# Questions for a Binder of GldM

The target is the gliding motility-associated protein GldM C-terminal domain-containing protein from Flavobacterium.

Target sequence: MKRLLLLFSLFFSLSFYGQNDQSEKQQTKEGCYVTINGIVQKGIVKMKKEQFKNMVIGYYINLQNQTVSDKAISFSIKIPGVQAEQIKGGKIDEHMYQKILRTASRGDKITFFDIKRNWKNSKFNGIICDGAAPLVIEIY

Starting binder sequence: MKKKPYKAVLFDNEGDEVLVEKFASFKEAKKFMKKKARKLGYNFYIKKLTEDGYEIIYFFDVAEDDE

The two are predicted to dock like this:
Amino acid sequence: MKRLLLLFSLFFSLSFYGQNDQSEKQQTKEGCYVTINGIVQKGIVKMKKEQFKNMVIGYYINLQNQTVSDKAISFSIKIPGVQAEQIKGGKIDEHMYQKILRTASRGDKITFFDIKRNWKNSKFNGIICDGAAPLVIEIY
Amino acid sequence: MKKKPYKAVLFDNEGDEVLVEKFASFKEAKKFMKKKARKLGYNFYIKKLTEDGYEIIYFFDVAEDDE
């Protein structure tokens, strides 16, 4: 956590030379994060059903001064009252999208979990999370 | 081989993994993880190691729990 780091002032001093030219609004703290359309998500995300059609699940890993971001190679999805299913790739397919439209209601929480990353191109071979942390989406 | 083919993952409401544990049987994994999930108010899933890697076999949603 930024508020707990005793090296906060030292970090600012060292980054003075290179960090002024640009910054992103994404969370850049070390960790293994899930992304939606390349944007890091943390906590419960609220979405309307139609946003699931074009949503791409991915990961952002920031560890050991290195970053890797890409779409998931597979993930699992849990809709309330429906058995969890594994989906290949980073997008839900038309079958799953229609199931969400048919089954999920406003206020329901849909969980994306077991979000797997591509180990072939990973700079973090075997020293970090297996993939992105679960993502919880509440329908509104 | 270690004979614990079931891997269970408990995660908090922000999606962070809180507990990762391996078990010899599905029944043992489910019983242990339900106790943790109910105490903390968190969800978990269980996956089973197969020849093709891990496959998801169970998801526990504490909000769907009748207890």

Every structure and every outcome here is computed from models and interface scores; none is measured in an experiment.

## The binder's end loop and the target's Lys78–Gly81 stretch

Trial 1 begins at binder position 64, in a loop near the end of the chain. What happens if the acid there becomes a large aromatic residue, Glu64Tyr?

Result: no clear change in predicted affinity, so the starting design remains the best design so far. Glu64 forms a salt bridge with target Lys78, and its side chain hydrogen-bonds to the backbone of target Gly81. Tyr64 gives up both and rests against target Pro80 and Gly81 instead. Elsewhere, binder Lys7 loses its salt bridge with target Asp130. One plausible reading is that the aromatic surface against proline roughly makes up for the lost charge pairing.

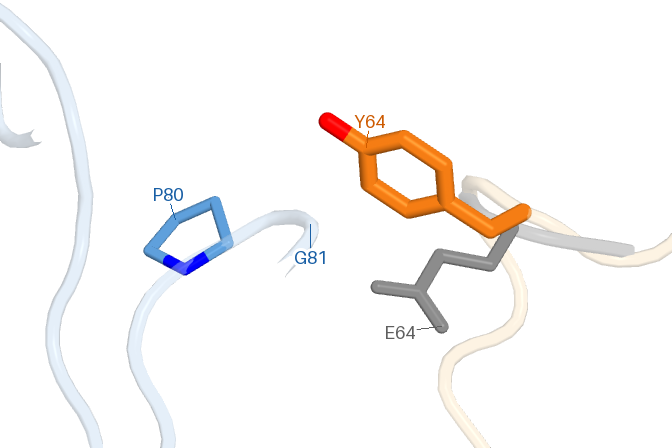
Glu64Tyr with the old binder laid onto the new pose: the old side chain is gray, the new one orange, and target residues Pro80 and Gly81 are blue. In every panel, a dashed line is a polar contact in that particular model; the text goes by what most predictions agree on, which may be fewer bonds.

Trial 2 makes three changes at once, all in binder loops: Glu14Arg + Glu17Arg + Glu64Asp. Two acids become bases, and a third is shortened. Does the interface tolerate that?

Result: the design ranks about level with the best design so far, which stays as it is. Arg14 still lies against target Gly43, as Glu14 does. Position 17 changes partners: Glu17 sits against target Pro134, while Arg17 contacts target Gly131 and hydrogen-bonds to its backbone. Asp64 keeps both the salt bridge to Lys78 and the hydrogen bond to the Gly81 backbone. The whole pose shifts, however. Binder Asp61 gains a salt bridge with Lys78, while Tyr45 loses its contact with target Asp114 and Lys47 loses its salt bridge there. Gains and losses may simply offset each other, and the three changes cannot be judged separately.

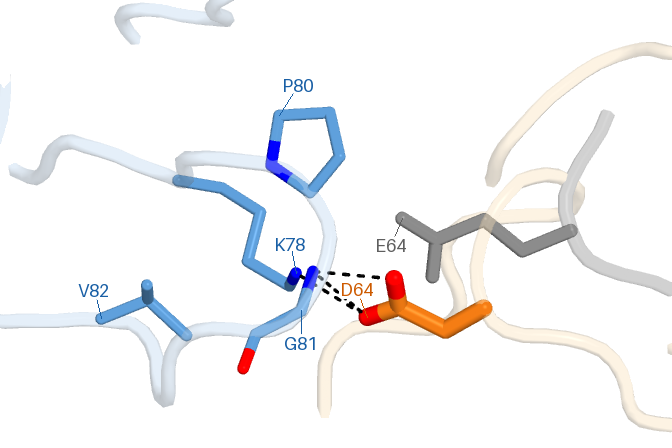
Glu64Asp, one of the three changes, with target residues Lys78, Pro80, Gly81 and Val82.

## Strand 4 of the binder against Phe113

In trial 3, two loop positions and one strand position all become aliphatic: Gly15Leu + Glu17Val + Phe59Leu. Phe59 belongs to binder strand 4. Can greasy but non-aromatic side chains do the work here?

Result: a predicted loss, and the best design so far is unchanged. In that design Phe59 covers target Lys78, Thr111 and Phe113, Glu17 lies against Pro134, and Gly15 makes only slight contact with target Ala133 and Pro134. The model cannot place any of the three replacements with confidence, so their new contacts are unknown. Losing the aromatic ring at position 59 may contribute, but the trial does not isolate it.

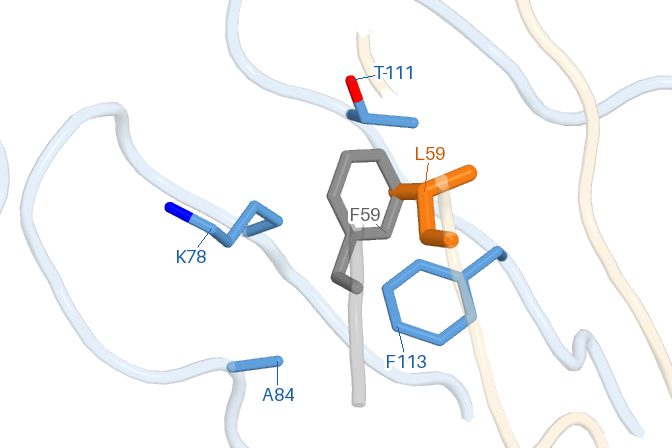
Phe59Leu, one of the three changes, with target residues Lys78, Ala84, Thr111 and Phe113.

Trial 4 stays on strand 4 and asks about a much smaller step. Does it matter if Ile56 loses a single carbon, as Ile56Val?

Result: a large predicted gain. This is the new best design so far, and Val56 is carried forward. The listed contacts do not explain the size of the effect, because Ile56 and Val56 both sit against target Phe113 and Asp114. Perhaps the slimmer side chain fits that spot with less crowding while staying nonpolar.

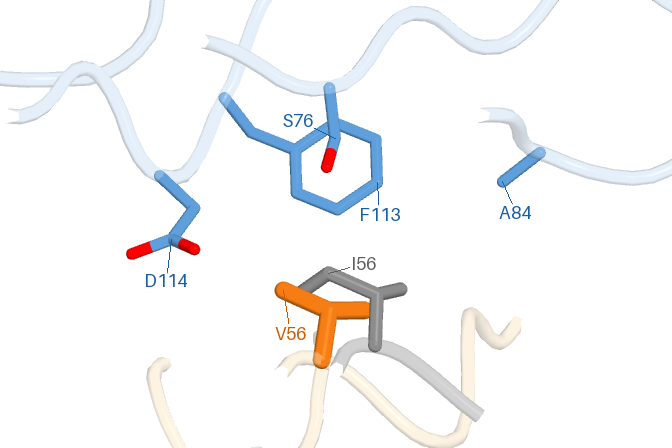
Ile56Val with target residues Ser76, Ala84, Phe113 and Asp114.

## Loops at the rim and around Gly43

Trial 5 moves to a binder loop at position 51. What does a full reversal of charge do there, with Glu51Lys?

Result: the predicted ranking is essentially unmoved, and the best design so far stays in place. Neither Glu51 nor Lys51 has a lasting contact with the target. With no partner to gain or lose, a small effect is unsurprising.

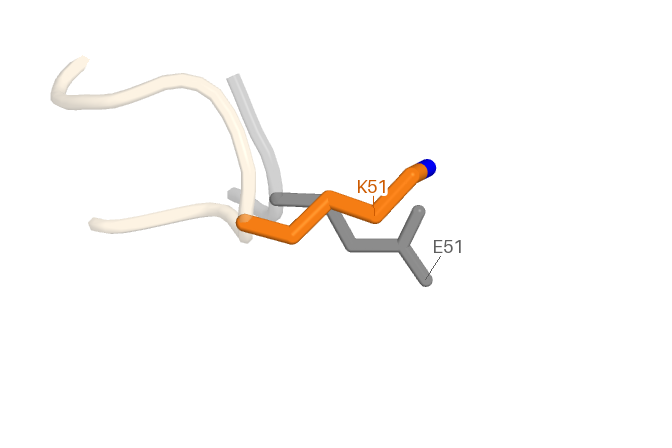
Glu51Lys, where no target residue is close enough to be drawn.

Trial 6 combines Glu14Phe + Gly15Ala + Glu55Asp. The first two are neighbors in a loop, and the third is on strand 4. Would an aromatic ring at position 14 suit the target better than an acid?

Result: predicted affinity falls sharply, and the best design so far is kept. Before the changes, Glu14 lies along target Gly43 and Ile44, Gly15 just reaches Ala133, Pro134 and Val136, and Glu55 makes a marginal contact with target Lys116. Afterwards none of the three new side chains has a position the model trusts. The bulk of Phe14 may be hard to accommodate, but the trial cannot say which change does the damage.

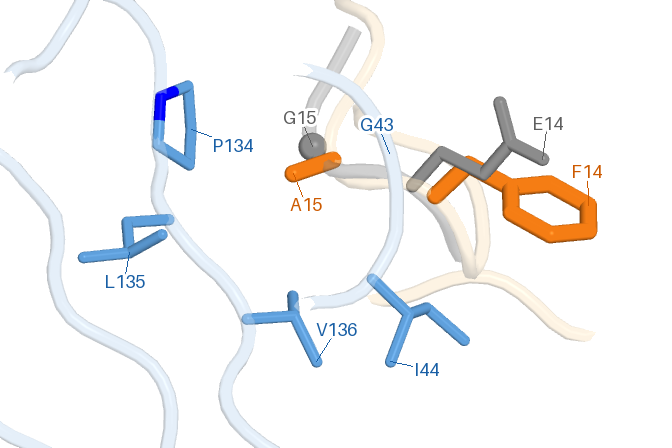
Glu14Phe and Gly15Ala with target residues Gly43, Ile44, Pro134, Leu135 and Val136.

## The aromatic anchors and their neighbors

Position 59 returns in trial 7, this time alone. If an aromatic ring belongs there, is a bigger one better, as in Phe59Trp?

Result: the design ranks lower than the best design so far, which stands. Trp59 touches the same target residues as Phe59: Lys78, Thr111 and Phe113. The contact list therefore cannot account for the loss. A likely guess is that the larger ring fits this surface less comfortably.

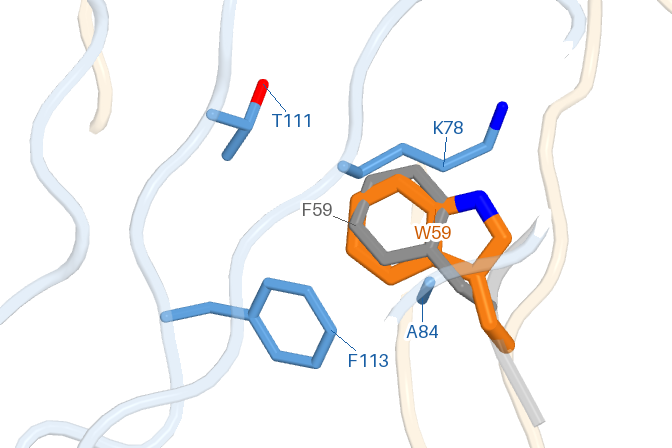
Phe59Trp with target residues Lys78, Ala84, Thr111 and Phe113.

Trial 8 takes a side chain away. Does the binder miss Glu17 if that loop position becomes bare, through Glu17Gly?

Result: the modelled interaction gets weaker, and the best design so far is retained. Glu17 rests on target Pro134, whereas Gly17 has no steady contact with the target. Glycine has no side chain to cover the proline, which probably explains the loss.

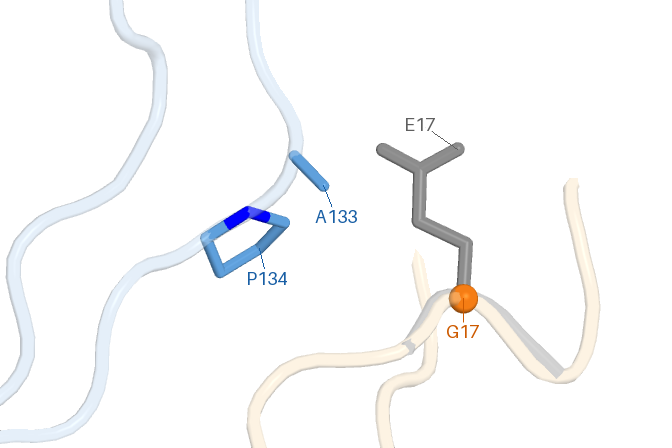
Glu17Gly with target residues Ala133 and Pro134.

Trial 9 is back at position 64 with a subtle swap. Glu64Gln keeps the length of the side chain and removes its charge. Is shape enough?

Result: a predicted loss, so Glu64 stays in the best design so far. The salt bridge with Lys78 and the hydrogen bond to the Gly81 backbone both disappear, and Gln64 only skims Pro80 and Gly81. An uncharged side chain cannot form a salt bridge with lysine, and that missing charge is the simplest explanation.

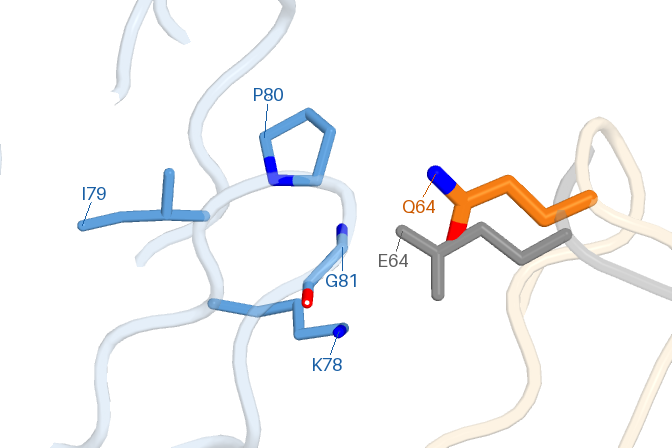
Glu64Gln with target residues Lys78, Ile79, Pro80 and Gly81.

Trial 10 tries the larger aromatic ring on binder strand 1, with Phe11Trp. Does this position have room for it?

Result: predicted affinity drops by a large margin, and the best design so far holds. Phe11 sits against target Thr111 and Pro134. The model finds no trustworthy placement for Trp11, so what replaces those contacts is unclear. The extra size may be more than this site can take.

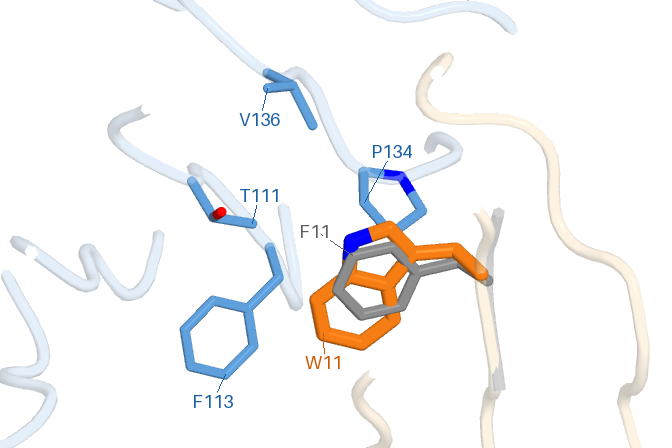
Phe11Trp with target residues Thr111, Phe113, Pro134 and Val136.

## Position 56 again, and the binder's outer surface

Trial 11 puts a charge where Val56 now stands on strand 4: Val56Asp. How does an acid fare in this place?

Result: the design ranks far lower, and Val56 remains in the best design so far. Val56 contacts Phe113 and Asp114. Asp56 hydrogen-bonds to target Ser76 and still touches Asp114, but the contact with Phe113 is gone. It also brings one negative charge close to another, and that repulsion is a probable cause of the loss.

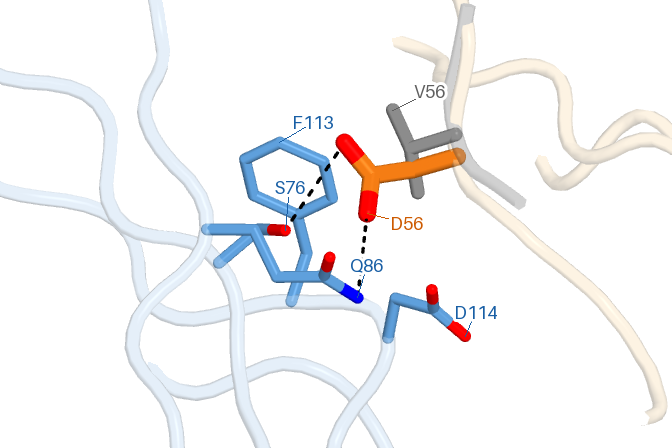
Val56Asp with target residues Ser76, Gln86, Phe113 and Asp114.

Trial 12 changes three residues together: Lys34Arg on helix 1, with Glu51Lys + Val62Ile in loops. Can such changes alter the ranking?

Result: a plain predicted gain. All three changes are carried forward into a new best design so far. None of these positions has a steady target contact before or after, so the contacts do not explain the improvement. Glu51Lys alone made no clear difference in trial 5, but that does not settle how the gain divides among the three.

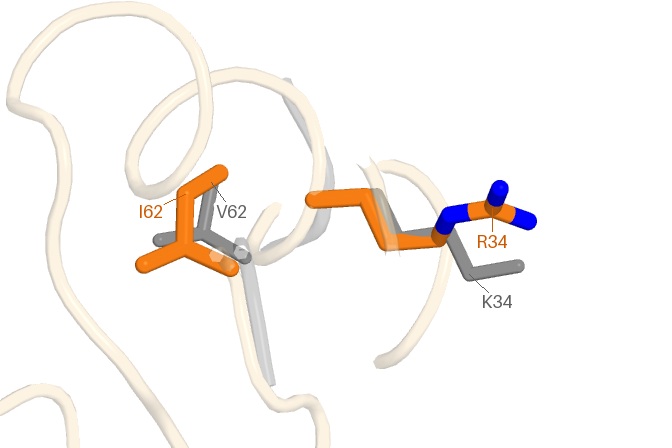
Lys34Arg and Val62Ile, where no target residue is close enough to be drawn.

Trial 13 joins Asn13Leu + Tyr54Ile + Glu64Asp. Positions 13 and 64 are in loops, and position 54 is on strand 4. Does the interface absorb these three together?

Result: a large predicted loss, and the best design so far is untouched. Leu13 grazes target Ile44 and Val136, just as Asn13 does. Asp64 keeps both of Glu64's interactions, with Lys78 and with the Gly81 backbone. The visible difference is at position 54, where the binder's backbone hydrogen bond to Lys116 gives way to a glancing contact. That loss may matter, but the changes come as a group and none can be blamed alone.

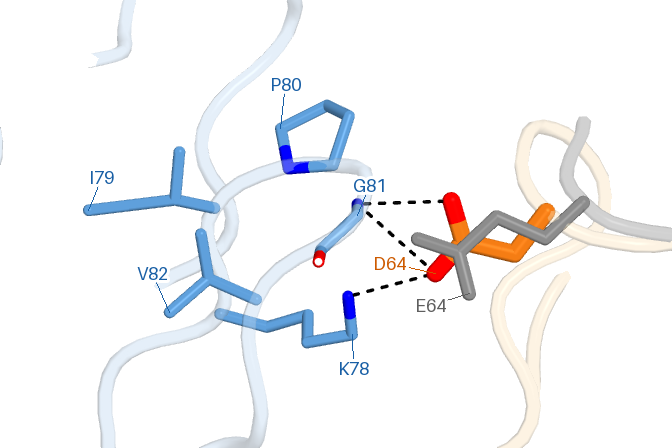
Glu64Asp, one of the three changes, with target residues Lys78, Ile79, Pro80, Gly81 and Val82.

## The loops at Gly81 and Pro134

Trial 14 asks position 64 for a purely greasy side chain, Glu64Leu. Could it live on nonpolar contact alone?

Result: the modelled interaction becomes much weaker, and Glu64 is kept in the best design so far. Leu64 has neither the salt bridge to Lys78 nor the hydrogen bond to the Gly81 backbone, and it retains only a light touch on Gly81. A nonpolar side chain cannot replace the lost charge pairing, which is the likely reason.

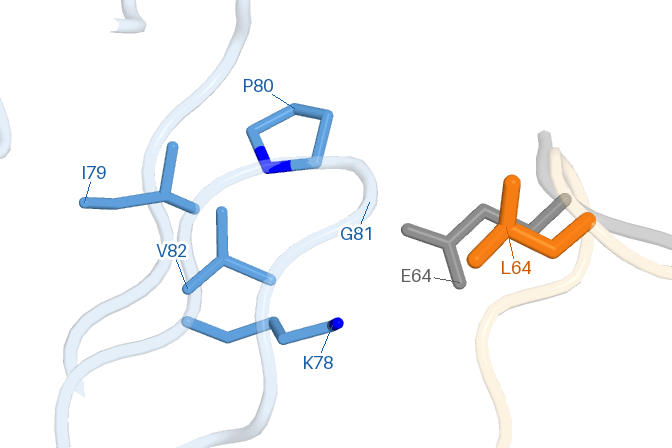
Glu64Leu with target residues Lys78, Ile79, Pro80, Gly81 and Val82.

Arginine at position 17 appeared earlier in company. What does Glu17Arg do by itself in trial 15?

Result: predicted affinity falls heavily, so Glu17 stays in the best design so far. Arg17 leaves Pro134 and hydrogen-bonds to the Gly131 backbone. Asp61 gains a salt bridge with Lys78, while Tyr45 loses its contact with Asp114. Similar shifts accompanied a level ranking in trial 2, in a different background, so these contacts do not fully explain the drop.

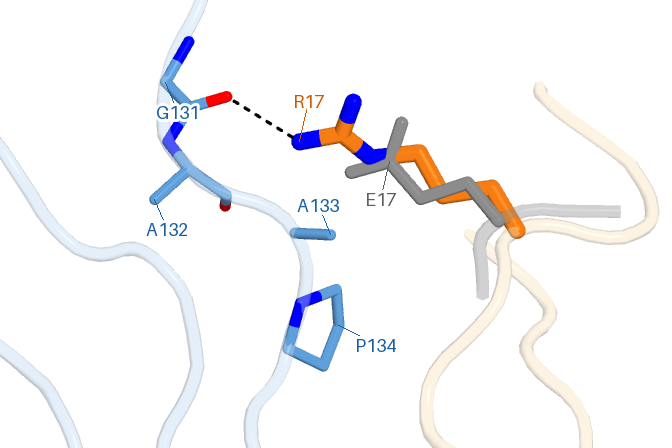
Glu17Arg with target residues Gly131, Ala132, Ala133 and Pro134.

Trial 16 tests position 56 with a side chain that is polar but uncharged, Val56Gln. Is avoiding charge sufficient?

Result: a large predicted loss, and the best design so far keeps Val56. Gln56 still touches Phe113 and adds Ser76, but it loses Asp114. A polar group beside Phe113 is probably a poorer match than a compact nonpolar one.

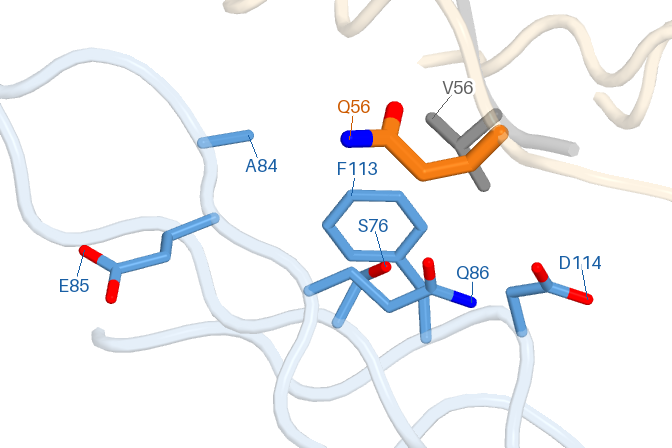
Val56Gln with target residues Ser76, Ala84, Glu85, Gln86, Phe113 and Asp114.

Trial 17 turns to Asp16, in the loop between Glu14 and Glu17. What follows from reversing its charge with Asp16Lys?

Result: the design ranks higher, a plain predicted gain, and Lys16 is carried into the best design. Neither Asp16 nor Lys16 holds a steady contact with the target, so the contacts leave this improvement unexplained.

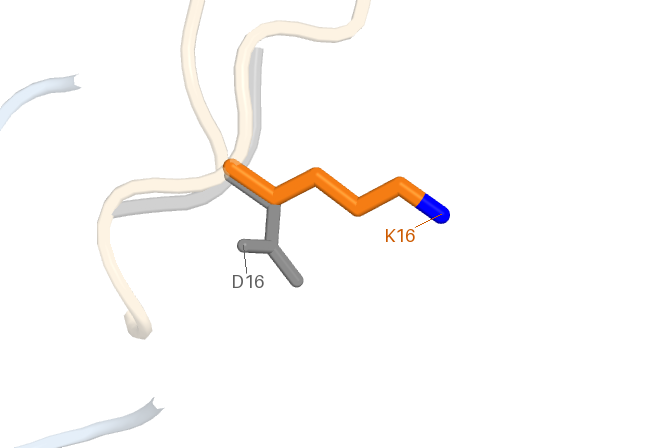
Asp16Lys, where no target residue is close enough to be drawn.

## The complete interface

The overall best is the design from trial 17. It carries Asp16Lys + Lys34Arg + Glu51Lys + Ile56Val + Val62Ile, and it is predicted to rank far above the start.

Final binder sequence: MKKKPYKAVLFDNEGKEVLVEKFASFKEAKKFMRKKARKLGYNFYIKKLTKDGYEVIYFFDIAEDDE

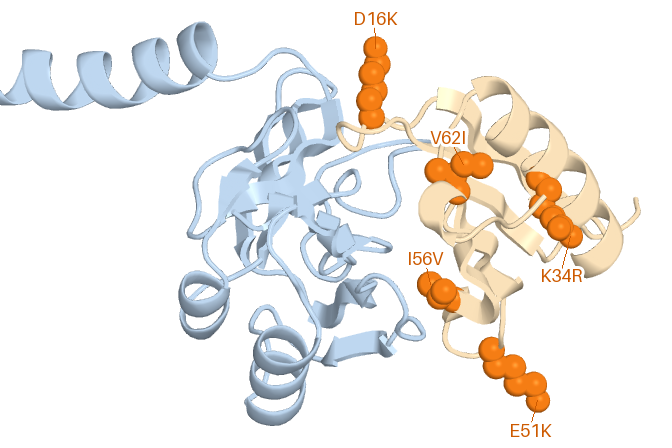
The whole final complex, with the target in pale blue, the binder in pale orange, and the side chains that differ from the start as orange spheres.

## What this target wants from a binder

The predictions favor a compact nonpolar residue at binder position 56, facing target Phe113 and Asp114. Valine ranks far above isoleucine, and aspartate and glutamine both rank far below valine.

Phenylalanine is favored at positions 11 and 59. Tryptophan ranks lower at each, and leucine at 59 appears only within a losing group.

Position 64 favors an acid that can pair with Lys78 and reach the Gly81 backbone. Glutamine and leucine rank lower. Tyrosine held level in the starting design, and aspartate keeps the contacts but was tried only in groups.

At position 17, glutamate against Pro134 is the safest choice. Glycine and arginine alone rank lower, although arginine held level within one group. At position 14, glutamate is retained beside Gly43 and Ile44; the evidence against phenylalanine comes only from a group.

Lys7, Tyr45 and Lys47 were never changed. In the final model, the two lysines pair with target Asp130, Lys47 also pairs with Asp114, and Tyr45 covers Phe113 and Asp114, so keeping them is a sensible default.

Things to avoid, then, are acidic or polar side chains at position 56, oversized rings at 11 and 59, and loss of charge at 64. Positions away from the contacts deserve attention too: changes at 16, and at 34, 51 and 62 together, bring predicted gains that the contacts do not explain.